Interviewer: The target is ADP-ribosylation factor-like protein 8B-A.

Target sequence: MLALINRLLDWFKSLFWKEEMELTLVGLQYSGKTTFVNVIASGQFSEDMIPTVGFNMRKLTKGNVTIKVWDIGGQPRFRSMWERYCRGVNAIVYMVDAADRDKVEASRNELHNLLDKPQLQGIPVLVLGNKRDLPSALDEKQLIETMNLAAIQDREICCYSISCKEKDNIDITLQWLIQHSKSRRS

Starting minibinder: GIEELRKRIREAEDGLEEAEEVLEKAEKDPGADKDDIKDLKTLIRMAKVFRKMFRERLKEAIEREAAANQ

Modelled complex:
Amino acid sequence: MLALINRLLDWFKSLFWKEEMELTLVGLQYSGKTTFVNVIASGQFSEDMIPTVGFNMRKLTKGNVTIKVWDIGGQPRFRSMWERYCRGVNAIVYMVDAADRDKVEASRNELHNLLDKPQLQGIPVLVLGNKRDLPSALDEKQLIETMNLAAIQDREICCYSISCKEKDNIDITLQWLIQHSKSRRS
Amino acid sequence: GIEELRKRIREAEDGLEEAEEVLEKAEKDPGADKDDIKDLKTLIRMAKVFRKMFRERLKEAIEREAAANQ
């Protein structure tokens, strides 16, 4: 049964990389962004460092999917520049360390500030609470409350509790992303 | 294209047939891992969603090709 489950998950991963899609993956440092990419790409992707002033951005490609990865914490100048790199993406994937309550509060503030930028209006957001394998991690309901996601009403927003370490809920994450690809006309 | 969509539909149908058979046997087995049963049910539900999506995309692709070839 476990071998079949893994085979089906690998099939979903293969479908994801065949979609035409551009994503921004953002979150505080150490939220699990790199681990997430390695999990969904099975460690096999092309990476470019994008030269910028004041922050590091990685452009990751595999198949027809581009993922722009960056940290939103730390430098004030970094925060003011990164909305430029979200322009025209299919979705924003926002990573949260759900096992560190102080980081969840900081992540809430950064998320709400991000989504106030007019350049990002209407872009769907997927909030991923990582590290659900840890006993201190907030569950999905707690994340929605603590991140004040109900206040976000000008766009589609979704929240999942995941574990990149144990590959928990990666399948529903991929399903959501595929449903928001450029291949979907609507 | 059309050929790729047919391949994806066939893959979903084959995977669903195997997964539903394994699930039926596992639900009758008191020794089966209940978390694995839950995970398999979720994957089956999702595979059905994608099969429907690919069937809809296939229908649209066939209609576009037919309109272009009038």

Designer: Nothing here is measured; every structure and outcome is a computed prediction.

Interviewer: Does changing the binder's glutamate 18 to aspartate and leucine 40 to phenylalanine sacrifice binding strength?

Designer: Yes, predicted strength falls sharply. Originally, Glu18 in the first helix forms a salt bridge with target Arg7 and lies against Leu4, while Leu40 in the second helix meets target Met1 and Ile5. The variant has no reliable placement, so shorter reach and added bulk are both only suspects.

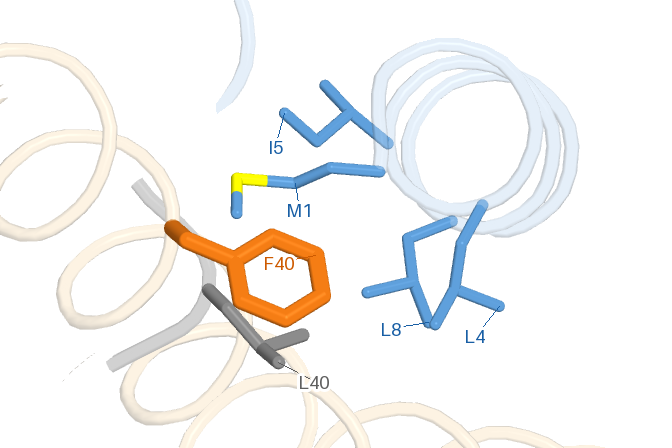
Leucine 40 to phenylalanine near target Met1, Leu4, Ile5 and Leu8, with the old side chain gray, the new one orange and target residues blue. The close-ups each come from a single predicted structure, whose polar contacts are dashed; the text counts only contacts that most of the models share.

Interviewer: Could threonine 42 to arginine, with alanine 47 to isoleucine, give the binder a tighter hold?

Designer: Yes, a tighter hold is predicted. Both original residues only graze the target. Arg42 now forms a salt bridge with target Asp171 and a hydrogen bond to Asn169, and Ile47 nestles against target Leu8, Trp11 and Phe12. Either could help, and both carry forward.

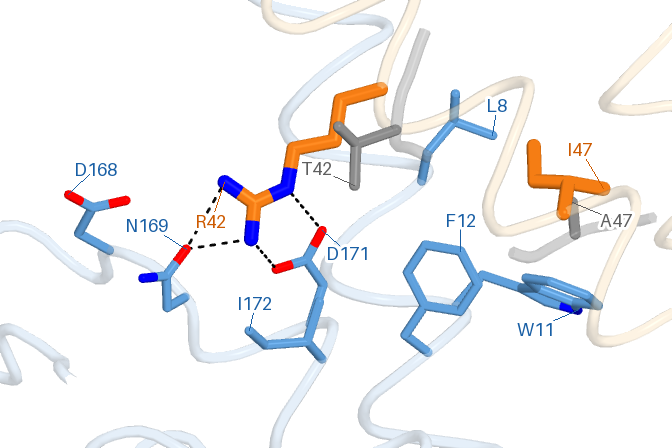
Threonine 42 to arginine and alanine 47 to isoleucine, with target Leu8, Trp11, Phe12, Asn169 and Asp171.

Interviewer: Does aspartate 39 to lysine weaken or strengthen the grip?

Designer: It strengthens the modelled grip, so Lys39 stays. The contacts don't explain why, since either residue just brushes target Ile5. Elsewhere, binder Phe50 gains contact with target Trp11, while binder Glu11 loses it.

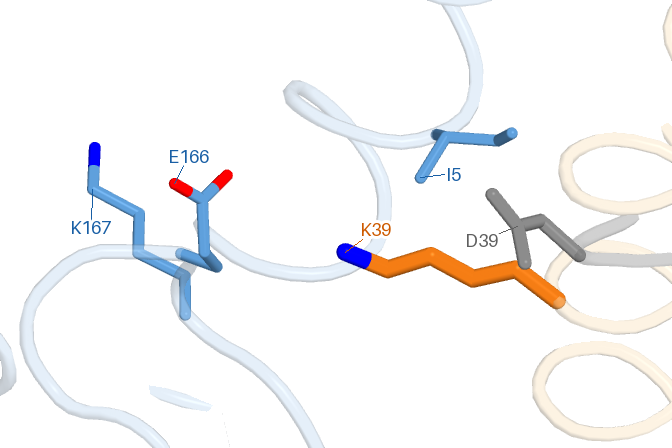
Aspartate 39 to lysine, with target Ile5, Glu166 and Lys167.

Interviewer: Is strength sacrificed by alanine 12 to methionine, glutamate 18 to serine and isoleucine 37 to leucine?

Designer: Yes, computed strength drops below the best design so far. Met12 touches target Trp11 as alanine does, and Leu37 sits more firmly on target Met1. Ser18, however, gives up the bridge to target Arg7, a plausible cause, though not an isolated one.

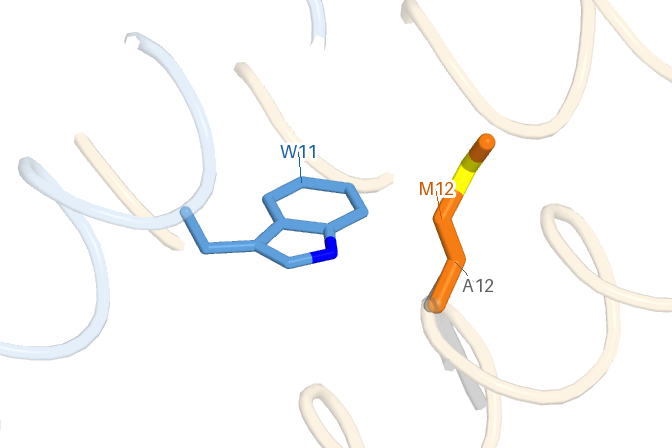
Alanine 12 to methionine beside target Trp11.

Interviewer: Could arginine 8 to alanine and glutamate 11 to alanine tighten the hold?

Designer: No, the predicted hold is looser. Arg8 lies along target Leu15 and Lys18 and pairs with Glu19; alanine does none of that. Ala11 does settle against target Trp11, but binder Ile47 and Phe50 lose that ring. These losses may outweigh removing a positive charge near target Lys18.

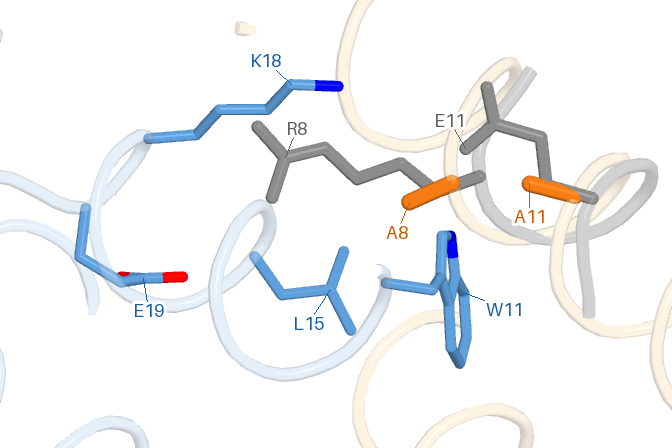
Arginine 8 and glutamate 11 to alanine, with target Trp11, Leu15, Lys18 and Glu19.

Interviewer: What do glutamate 4 to threonine and leucine 40 to methionine do to the grip?

Designer: They weaken it in the prediction. Thr4 loses glutamate's faint contact with target Lys18, while Met40 keeps target Met1 and adds Leu4. Contacts around target Trp11 also reshuffle, leaving no clear explanation.

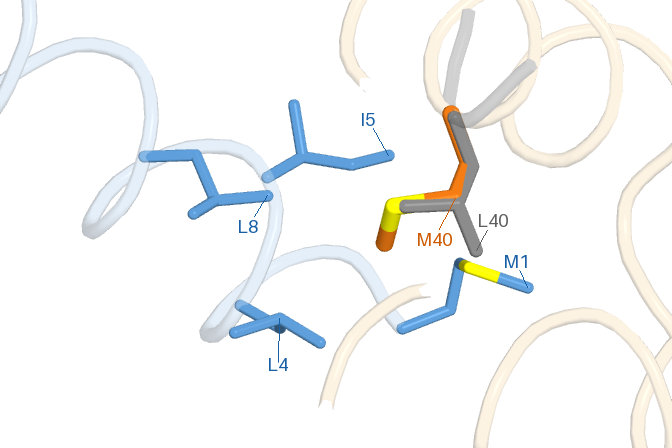
Leucine 40 to methionine, with target Met1, Leu4, Ile5 and Leu8.

Interviewer: Do glutamate 18 to alanine, leucine 43 to methionine and arginine 57 to alanine cost strength?

Designer: Yes, a great deal of predicted strength, and the binder's position becomes uncertain. The alanines cannot bridge to target Arg7 and Glu19 as Glu18 and Arg57 do. Leu43 normally sits among target Ile5, Leu8, Phe12 and Asp171. The blame cannot be divided.

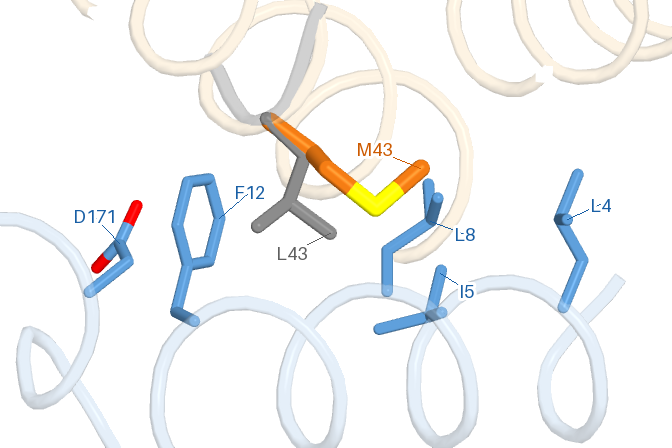
Leucine 43 to methionine, overlaid on the earlier pose, with target Ile5, Leu8, Phe12 and Asp171.

Interviewer: Could glycine 15 to tyrosine and isoleucine 47 to leucine make the hold tighter?

Designer: Yes, the computed hold tightens, and both join the best design so far. Glycine has no lasting contact, whereas Tyr15 covers target Leu4, Leu8 and Trp11. Leu47 keeps isoleucine's partners, and binder Glu11 regains a hydrogen bond to target Trp11. Burying more hydrophobic surface under the tyrosine seems the likeliest benefit, though the changes come together.

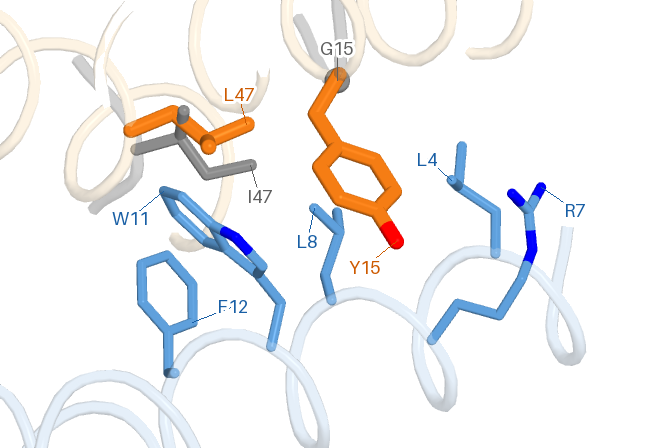
Glycine 15 to tyrosine and isoleucine 47 to leucine, with target Leu4, Arg7, Leu8, Trp11 and Phe12.

Interviewer: Which way does the grip go with glutamate 18 to arginine and arginine 57 to lysine?

Designer: It is predicted to weaken. Arg18 puts a positive charge beside target Arg7, replacing attraction with likely repulsion. Lys57 stays positive but loses arginine's bridge to target Glu19 and hydrogen bond to Ser181, only skimming Arg184. Charge alone may not suffice without the right geometry.

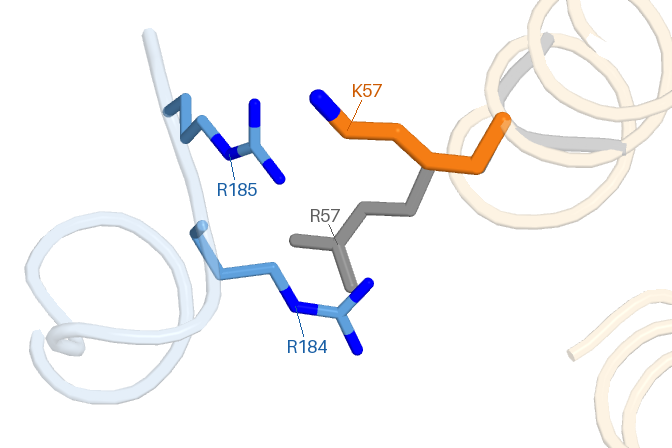
Arginine 57 to lysine near target Arg184 and Arg185, with the old binder overlaid on the new pose.

Interviewer: Is strength lost with alanine 26 to glycine, arginine 42 to methionine and arginine 64 to isoleucine?

Designer: Yes, the predicted loss is large. Met42 cannot reproduce arginine's polar bonds to target Asn169 and Asp171. Gly26 retains little of alanine's contact with target Met1 and may destabilize its helix. Neither residue at binder position 64 engages the target.

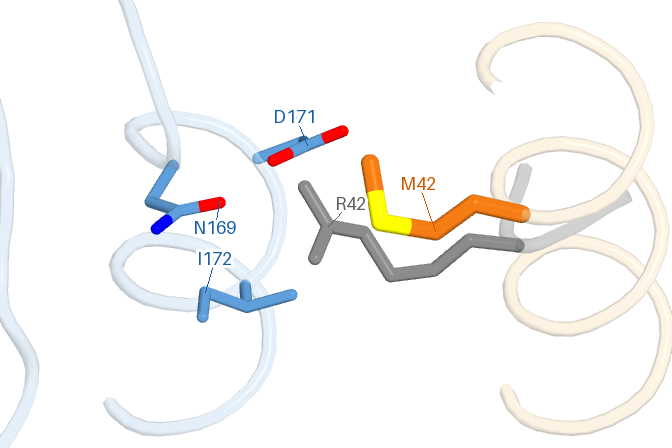
Arginine 42 to methionine, with target Asn169, Asp171 and Ile172.

Interviewer: Could glutamate 20 to histidine and aspartate 35 to alanine improve the hold?

Designer: No, the modelled hold stays similar, and neither is adopted. These positions make no persistent target contact before or after, which probably explains their tolerance.

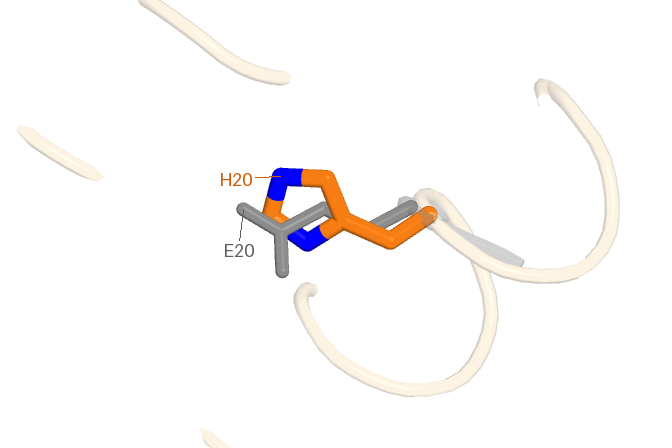
Glutamate 20 to histidine, with no target residue close enough to draw.

Interviewer: Do valine 22 to threonine and arginine 42 to leucine weaken or strengthen the grip?

Designer: They greatly weaken the predicted grip. Thr22 keeps valine's contacts with target Met1 and Leu4, albeit with a polar group. Leu42 loses target Asn169, Asp171 and Ile172 altogether, and binder Leu40 slips off target Ile5. Suspicion falls mainly on losing the arginine.

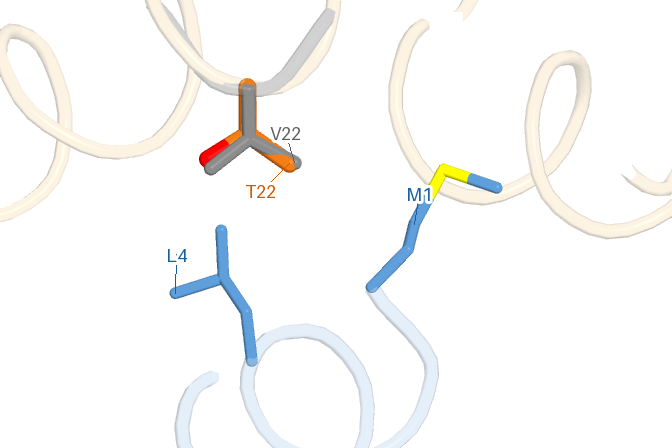
Valine 22 to threonine beside target Met1 and Leu4, with the old binder overlaid on the new pose.

Interviewer: Do glutamate 18 to aspartate and methionine 53 to glutamine sacrifice strength?

Designer: Yes, computed strength falls steeply. Asp18 keeps the charge but not the bridge to target Arg7, presumably because it is shorter. Polar Gln53 abandons methionine's hydrophobic contact with target Ile178 and only grazes Gln179 and Arg184. Both could contribute.

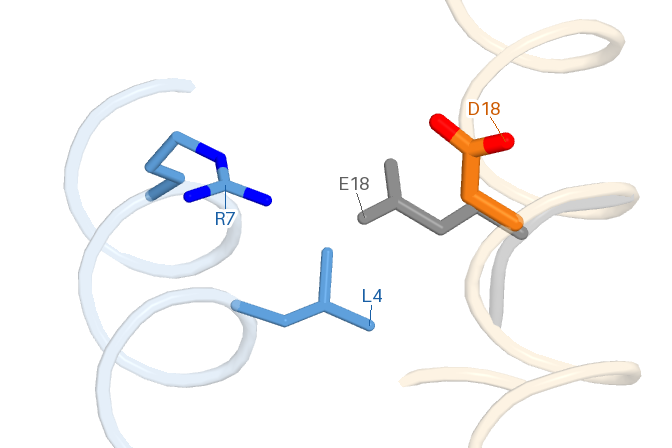
Glutamate 18 to aspartate, with target Leu4 and Arg7.

Interviewer: Could isoleucine 37 to methionine and arginine 42 to threonine give a firmer hold?

Designer: No, a much looser one is predicted. Met37 still meets target Met1, but Thr42 loses all of arginine's contacts. The binder shifts, and its Glu4 and Arg8 lose their bridges to target Lys18 and Glu19. This again suggests Arg42 is an anchor.

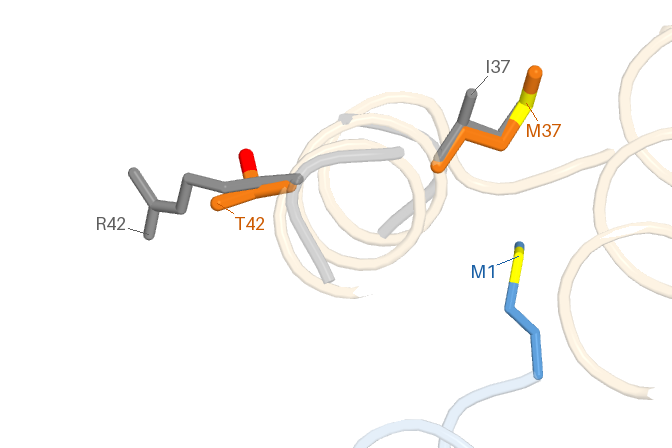
Arginine 42 to threonine and isoleucine 37 to methionine, with target Met1 and the old binder overlaid on the new pose.

Interviewer: How does the grip respond to aspartate 36 to tyrosine, leucine 43 to asparagine and glutamate 60 to aspartate?

Designer: The predicted grip strengthens, and all three are kept. Tyr36 offers target Met1 and Ile5 a ring in place of a charge. Asn43 gives up target Ile5 but still touches Leu8 and Phe12, and adds a hydrogen bond to Asp171, which may suit this border between hydrophobic and polar surface. Asp60 gains only a glancing contact with target Arg185. No single change can be credited.

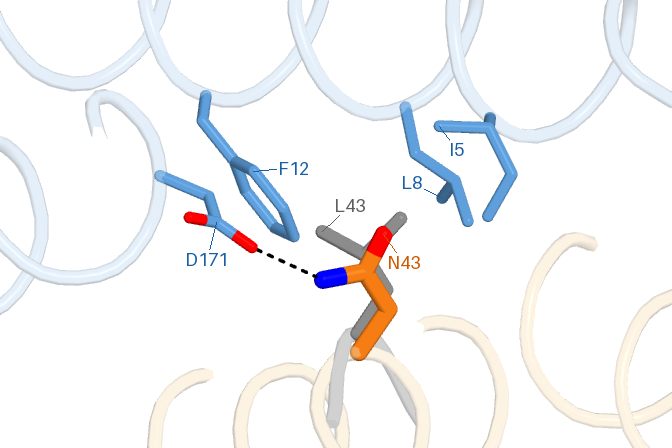
Leucine 43 to asparagine, with target Ile5, Leu8, Phe12 and Asp171.

Interviewer: Which design is best overall?

Designer: That last variant, which has a confidently modelled interface and is predicted to bind far better than the start.

Final sequence: GIEELRKRIREAEDYLEEAEEVLEKAEKDPGADKDYIKKLKRNIRMLKVFRKMFRERLKDAIEREAAANQ

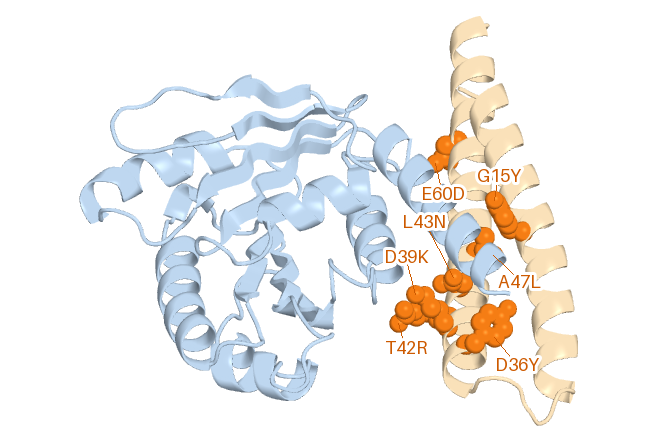
The final complex, with the target pale blue, the binder pale orange and side chains that differ from the start as orange spheres.

Interviewer: What does this target want from a binder?

Designer: The predictions favor covering the hydrophobic face of the target's first helix, from Met1 to Leu15, with aromatic or aliphatic side chains: binder Tyr15, Val22, Tyr36, Leu40, Leu47, Phe50 and Phe54. Binder Met46, Phe50 and Met53 extend that cover to the helix bearing target Ile172 and Ile178.

Around this core, they favor long charged side chains: binder Glu18 for target Arg7, Arg42 for target Asp171 and Asn169, and Arg8 and Arg57 for target Glu19. Binder Asn43 and Glu11 supply hydrogen bonds, and Lys39 is favored for unclear reasons.

Avoid shortening, neutralizing or reversing the charged anchors. Every variant that replaces Glu18 or Arg42 is predicted to bind worse, although each also carries other changes.